# A minibinder against an Aquimarina NadR/Ttd14 AAA domain protein

The starting design is a helical, 73-residue minibinder that lays its first two helices against the target, a NadR/Ttd14 AAA domain-containing protein from Aquimarina.

Target sequence: MPKRYIITGAPGTGKTSLIQALQANGHSCFSEISRKIILEQQQIKSNKTPWGDLPGFANLVYLQTLKELQLPLQENSYVDRGLPDIIAYLKAKSYPIPEYLSDFPFKTHYASTVFLMPPWEEIYINDPQRPQSFIEAQCIHKHLIEVYQNFNFTIEIAPKTTLTKRVDFIQSFI

Starting binder: GLSEIARDMMFFLLDFSPDLEELREFMRSQRENHPNDPAFLELVEYLRDEGQLGQFMPPEDIAAQEAAEAAAQ

Predicted structure:
């Protein structure tokens, strides 16, 4: 049975570039649902975004993820963030976790191995708020570890190195 | 610094990456659909003052934003 492999990480850790590189190498990949939802909410002038109504945003991410999870897989695939990621963002903002997320059977939909892109300061070199962005990325990173461990995933942290070497790392497990 | 909302907005822009058309689409959509959002206006001014706005907006969008700011005076 084909499996969905989660690639996750705090904003700015190169997660999307890694997904694009895997796709260019011929792998099946699913784009980040969160970015799609943000753009859609902007177009309809909704405040259901991470910086606005985060619980409402989380519900939209959940509903869209359910649709994606019902799609049949033809082959093993990488996903740009898993559904557990939204729990990490809710926790980082001290929101309660709704039961539809905490009771969700993640392990029936995702491979047990999760690839986590760590933050390191050099990634944020062109970010005008580099010290604060790195601090926030470290906070999200900690919450991602806690959430994925609590749902019994095996976390494989990617090395802090070039995109090519991170691609090689990911492929060595599959 | 940036207000909390503007900072959160900036932080999530990092998922869009400066090299992706989605980052530019985000900024354009925010400008077109939420032109008076105080957090967005704060972010644009901050990026401009830091000399970084060109990483987030192509020249035509910067010109449109400047024209909108001038019209709002």
């Amino acid at each position: 049975m084909p499996k969905r492999y989660i690639i996750t990480g705090a904003p700015g850790t190169g997660k999307t570039s890694l997904i694009q590189a895997l796709q260019a190498n011929g792998h099946s990949c699913f784009s980040e649902i969160s970015r799609k939802i943000i753009l859609e909410q902007q177009q309809i002038k909704s405040n259901k975004t991470p910086w606005g109504d985060l619980p409402g945003f989380a519900n939209l991410v959940y509903l869209q993820t359910l649709k994606e999870l019902q799609l049949p897989l033809q082959e093993n695939s990488y996903v740009d963030r898993g559904l557990p990621d939204i729990i990490a963002y809710l926790k980082a903002k001290s929101y309660p976790i709704p039961e539809y997320l905490s009771d969700f059977p993640f392990k029936t939909h995702y491979a047990s191995t999760v690839f986590l892109m760590p933050p390191w300061e050099e990634i944020y070199i062109n970010d005008p708020q580099r010290p604060q962005s790195f601090i926030e990325a470290q906070c999200i990173h900690k919450h991602l570890i806690e959430v994925y461990q609590n749902f019994n995933f095996t976390i494989e942290i990617a090395p802090k190195t070039t995109l090519t070497k991170r691609v090689d790392f990911i492929q060595s497990f599959i | 610094g940036l207000s909390e909302i503007a900072r959160d907005m900036m932080f999530f822009l990092l998922d869009f990456s400066p090299d992706l058309e989605e980052l530019r689409e985000f900024m354009r959509s925010q400008r077109e659909n939420h032109p008076n959002d105080p957090a967005f206006l704060e972010l644009v001014e901050y990026l401009r003052d830091e000399g970084q706005l060109g990483q987030f907006m192509p020249p035509e969008d910067i010109a449109a934003q400047e024209a909108a700011e001038a019209a709002a005076q």

The first helix sets Phe11, Phe12 and Phe16 against a surface that includes target Pro11, Trp51 and Ile38, with salt bridges alongside. The second runs past target Gln42, and later helices reach the target loop around Pro128. All structures and outcomes here are computed, and none has been checked by experiment. Each candidate is made from and compared with the current lead, initially the starting design.

## The first helix and the N-terminus

What happens when the binder takes Asp8Ile, Phe12Leu, Leu14Lys and Asp15Glu together?

Result: Predicted affinity decreases sharply. In the lead, Asp8 and Asp15 form salt bridges with target Lys93 and Arg81, Phe12 meets target Pro50, Trp51 and Tyr89, and Leu14 rests by target Pro11. The candidate cannot be placed reliably, and no single replacement can be blamed.

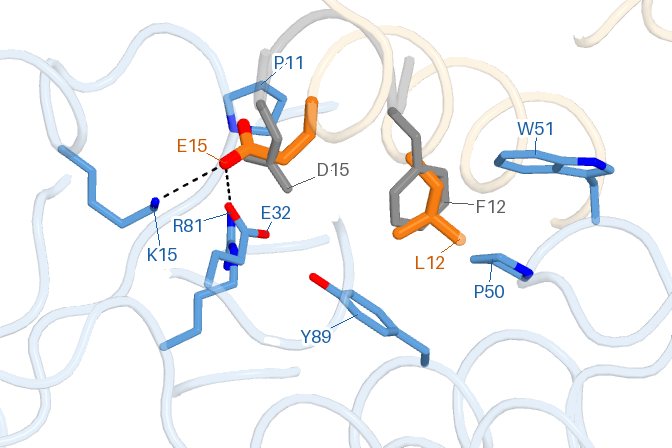
Asp15Glu and Phe12Leu near target Pro11, Trp51, Arg81 and Tyr89, with old side chains gray, new ones orange and target residues blue. Only one of the repeated predictions is pictured each time, with dashes for its possible hydrogen bonds; the text counts only contacts that most of the models share.

How does the binder fare with Arg7Tyr, Met9Trp, Phe11Tyr and Phe26Trp?

Result: There is a large decrease in predicted affinity. In the lead, Arg7 pairs with target Glu136, Phe11 touches target Pro11 and Ile140, and Met9 and Phe26 meet target Trp51. Lost charge or added bulk could be responsible, but the new binding geometry is uncertain.

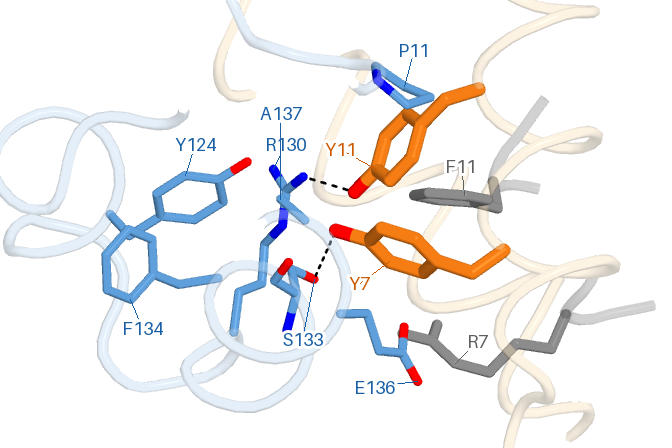
Phe11Tyr and Arg7Tyr near target Pro11, Tyr124 and Glu136.

What does Leu14Phe do?

Result: Predicted affinity holds about steady, and the lead stays. Leucine contacts target Pro11, Gly12 and Tyr124, whereas phenylalanine only grazes target Asp127. Gains elsewhere, including a hydrogen bond from binder Asp15 to target Tyr89, may compensate.

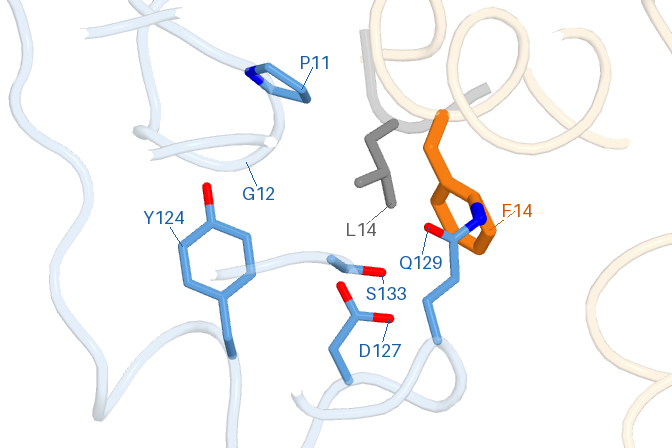
Leu14Phe among target Pro11, Gly12, Tyr124 and Asp127.

What comes of adding a hydroxyl with Phe12Tyr?

Result: Predicted affinity decreases. Both rings lie against target Pro50, Trp51 and Tyr89, so the contacts do not explain the difference. A polar hydroxyl may be costly in this largely nonpolar patch.

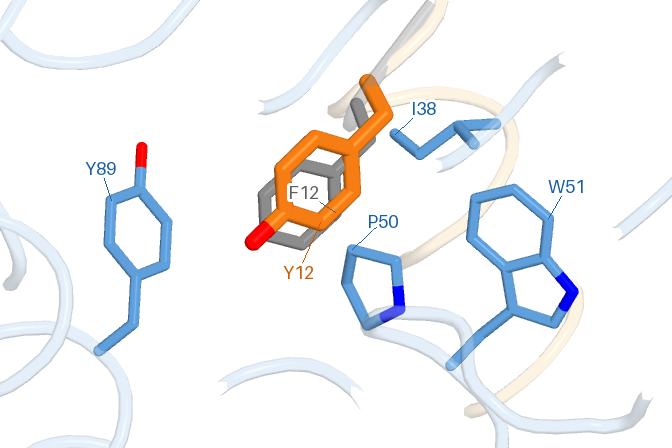
Phe12Tyr beside target Ile38, Pro50, Trp51 and Tyr89.

How does Leu2Asp, in the N-terminal loop, compare?

Result: It brings a steep decrease in predicted affinity. Leucine touches only target Gln129, and the aspartate candidate has no dependable placement. That modest contact does not readily account for so large an effect.

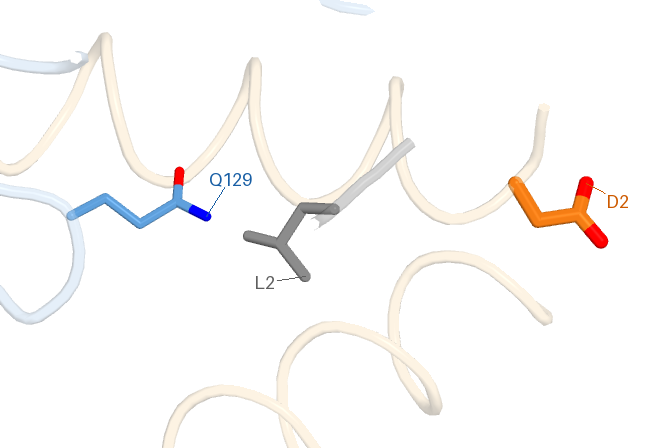
Leu2Asp near target Gln129, with the candidate laid onto the earlier design's pose.

## Around target Arg35, Pro128 and Trp51

What is the effect of Glu22Met in the second helix?

Result: Predicted affinity decreases. Glutamate forms a salt bridge with target Arg35, which neutral methionine cannot make. This is a plausible cause, though the candidate's own contacts are unresolved.

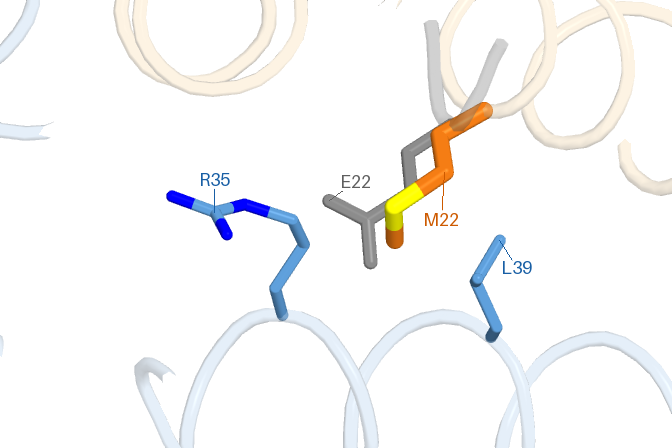
Glu22Met beside target Arg35 and Leu39.

What about Gln52Arg in the fourth helix?

Result: The replacement decreases predicted affinity. Glutamine rests against target Pro128. A longer, positively charged side chain may suit this spot less well, but the model is too uncertain to show why.

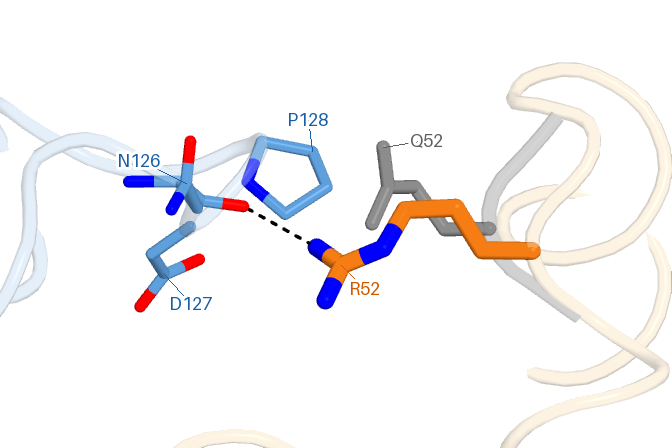
Gln52Arg near target Asn126, Asp127 and Pro128.

How does Met9Val fare in the first helix?

Result: Predicted affinity decreases greatly. Methionine reaches target Trp51, while the valine candidate yields no trustworthy arrangement. Short, branched valine may miss the ring, and it is also less favorable in helices.

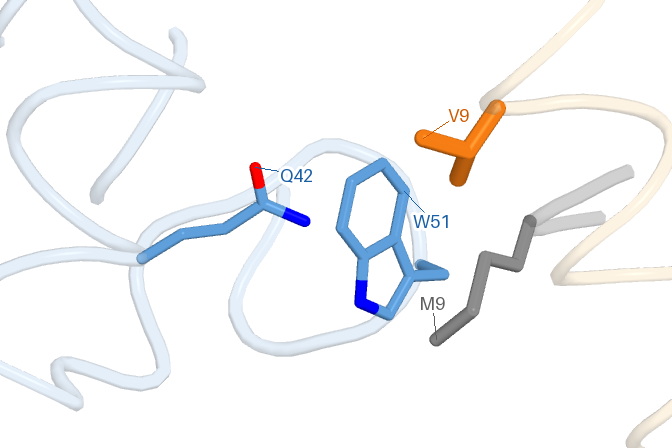
Met9Val with target Gln42 and Trp51.

What follows from Gln52Phe?

Result: Predicted affinity is essentially unchanged, so the starting design remains the lead. The side chain trades target Pro128 for Pro131, and binder Ser29 gains a hydrogen bond to target Gln42. Since a ring is tolerated, size alone seems unlikely to explain the arginine result.

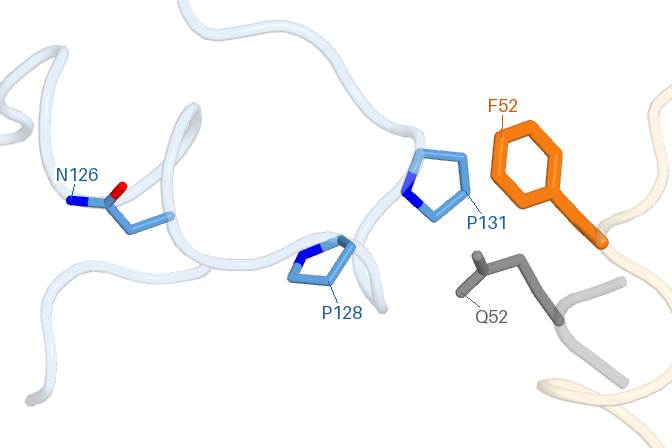
Gln52Phe near target Asn126, Pro128 and Pro131.

## The loop beside target Lys45

What does His34Phe do, just after the second helix?

Result: Predicted affinity increases greatly, and this candidate becomes the current lead. Histidine touches target Lys45, while phenylalanine meets both Lys45 and Ser46, perhaps because a less polar ring suits lysine's hydrocarbon stem. Changes elsewhere may contribute: binder Leu13 takes over from Ile5 at target Trp51, and binder Asp15 hydrogen-bonds to target Tyr89.

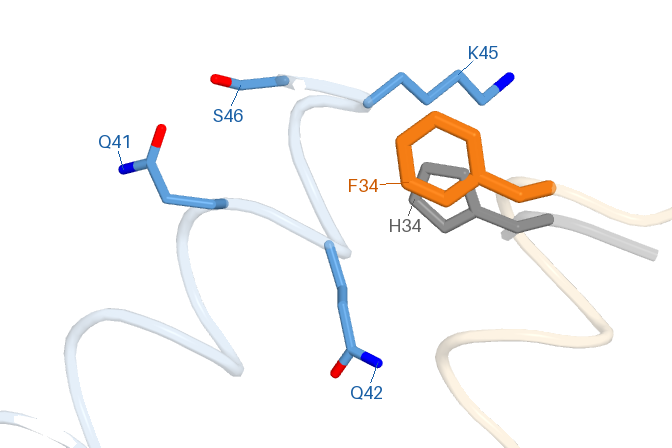
His34Phe beside target Gln41, Gln42, Lys45 and Ser46.

## The first helix and the loop after it

With Phe34 in place, how does Phe16Leu compare?

Result: A large decrease in predicted affinity follows. Phenylalanine spans target Glu32, Ser34, Ile38 and Pro50, but leucine reaches only Arg35. The smaller side chain probably leaves this site underfilled.

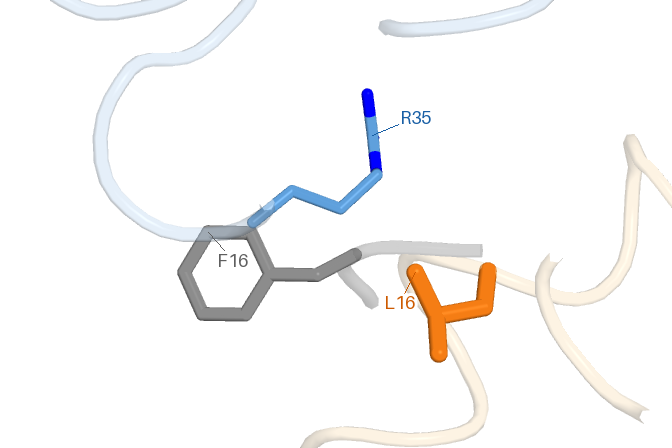
Phe16Leu near target Arg35, with the old binder laid onto the new pose.

What happens with Met10Trp?

Result: Predicted affinity decreases sharply. In the lead, methionine touches target Gln129. Tryptophan covers target Asp127 through Gln129 and hydrogen-bonds to Asp127 and Ser133, so its own contacts do not explain the loss. Its bulk may unsettle the helix, since binder Leu13 leaves target Trp51 and binder Asp15 loses its bond to target Tyr89.

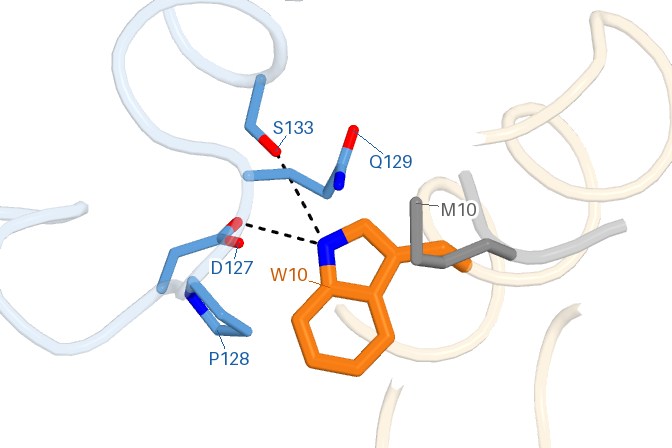
Met10Trp beside target Asp127, Pro128, Gln129 and Ser133.

What do Met10Arg, Ser17Phe, Asp19Glu and Glu22Asp do together?

Result: Predicted affinity increases, and all four enter the current lead. The binder shifts, and Arg10 forms salt bridges with target Asp127 and Glu136 plus a hydrogen bond to Ser133. Loop positions 17 and 19 previously had no lasting contact. Now Phe17 lies against target Arg35, Ile38 and Leu39, and Glu19 hydrogen-bonds to target Gln20. Asp22, like the glutamate before it, just brushes target Arg35. Charge pairing and nonpolar burial both plausibly help, but their shares cannot be separated.

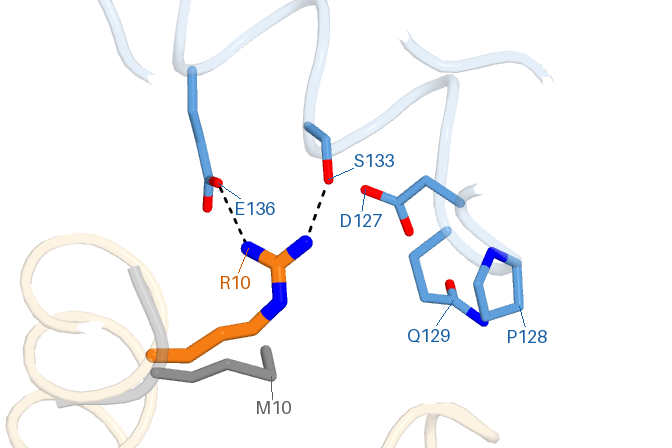
Met10Arg among target Asp127, Gln129, Ser133 and Glu136.

How does Asp15Phe fare on this background?

Result: It decreases predicted affinity. The ring contacts target Pro11, Arg81, Tyr89 and Ile140, but gives up aspartate's salt bridge to Arg81 and hydrogen bond to Tyr89. The binder also moves, and its Phe11 loses target Pro11 and Glu136. Nonpolar contact appears a poor substitute for the polar pairing here.

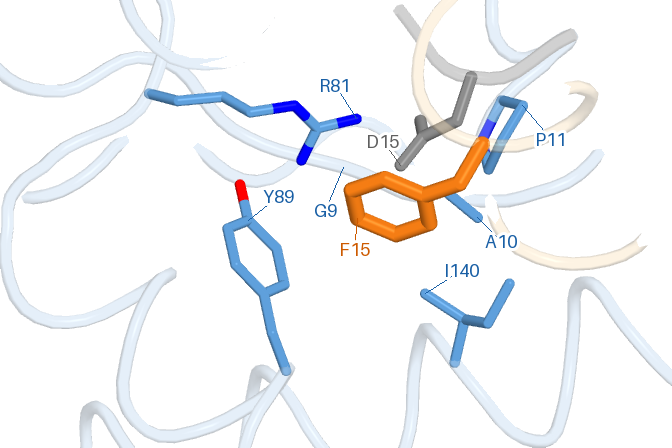
Asp15Phe among target Pro11, Arg81, Tyr89 and Ile140.

## Around target Gln42 and Lys93

What is the effect of Phe26Ala in the second helix?

Result: Predicted affinity increases, making this the current lead. Alanine keeps the backbone hydrogen bond to target Gln42 but sheds the ring's contacts with Ile38, Gln42 and Trp51. The smaller residue may let its neighbors settle: binder Glu25 now meets target Leu39, Glu19 reaches target Thr16, and Ser29 hydrogen-bonds to target Gln42.

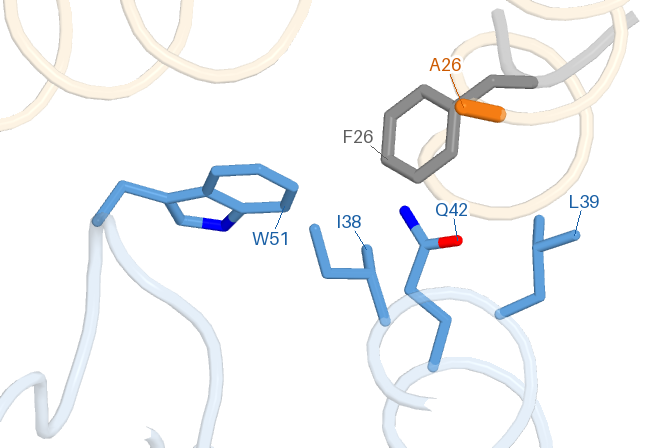
Phe26Ala beside target Ile38, Leu39, Gln42 and Trp51.

What does Glu4Met do, early in the first helix?

Result: Predicted affinity stays about level, and the lead keeps Glu4. Glutamate forms a salt bridge with target Lys93, while methionine finds no consistent partner. Binder Asp8 also pairs with that lysine, which may make the bridge dispensable.

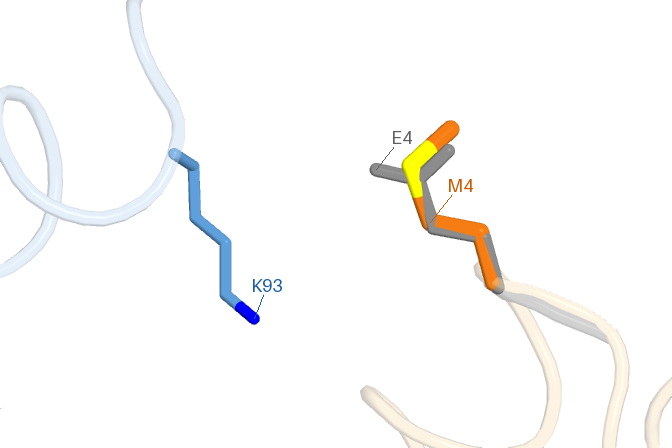
Glu4Met near target Lys93.

## The whole interface

The best design overall carries Met10Arg, Ser17Phe, Asp19Glu, Glu22Asp, Phe26Ala and His34Phe. Its interface is modelled with confidence, and its predicted affinity is far above that of the start.

Final binder: GLSEIARDMRFFLLDFFPELEDLREAMRSQRENFPNDPAFLELVEYLRDEGQLGQFMPPEDIAAQEAAEAAAQ

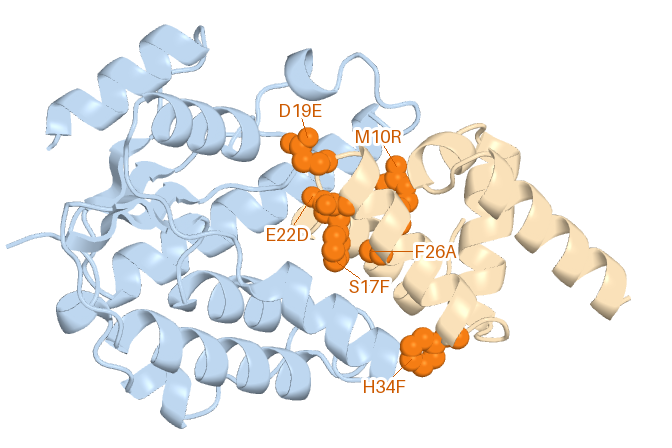
The final complex, with the target pale blue, the binder pale orange and side chains that differ from the start as orange spheres.

What does this target want from a binder?

The predictions favor a first helix with phenylalanine at 12 and 16, facing the patch around target Ile38, Pro50, Trp51 and Tyr89. They also favor methionine at 9 against target Trp51, and aspartate at 15 to pair with target Arg81 and Tyr89. Beyond that helix, they prefer phenylalanine at 34 beside target Lys45 and, at least with Phe17 present, a small side chain at 26. Arg10 by target Asp127, Phe17 by target Leu39, Glu19 by target Gln20 and Asp22 are supported only as a group.

The predictions disfavor tyrosine at 12, leucine at 16, valine at 9, tryptophan at 10, phenylalanine at 15, methionine at 22, aspartate at 2 and arginine at 52. They tolerate methionine at 4 and phenylalanine at 14 or 52. Extra contact alone is a poor guide here, since the modelled interface appears to prefer side chains that fit without displacing their neighbors.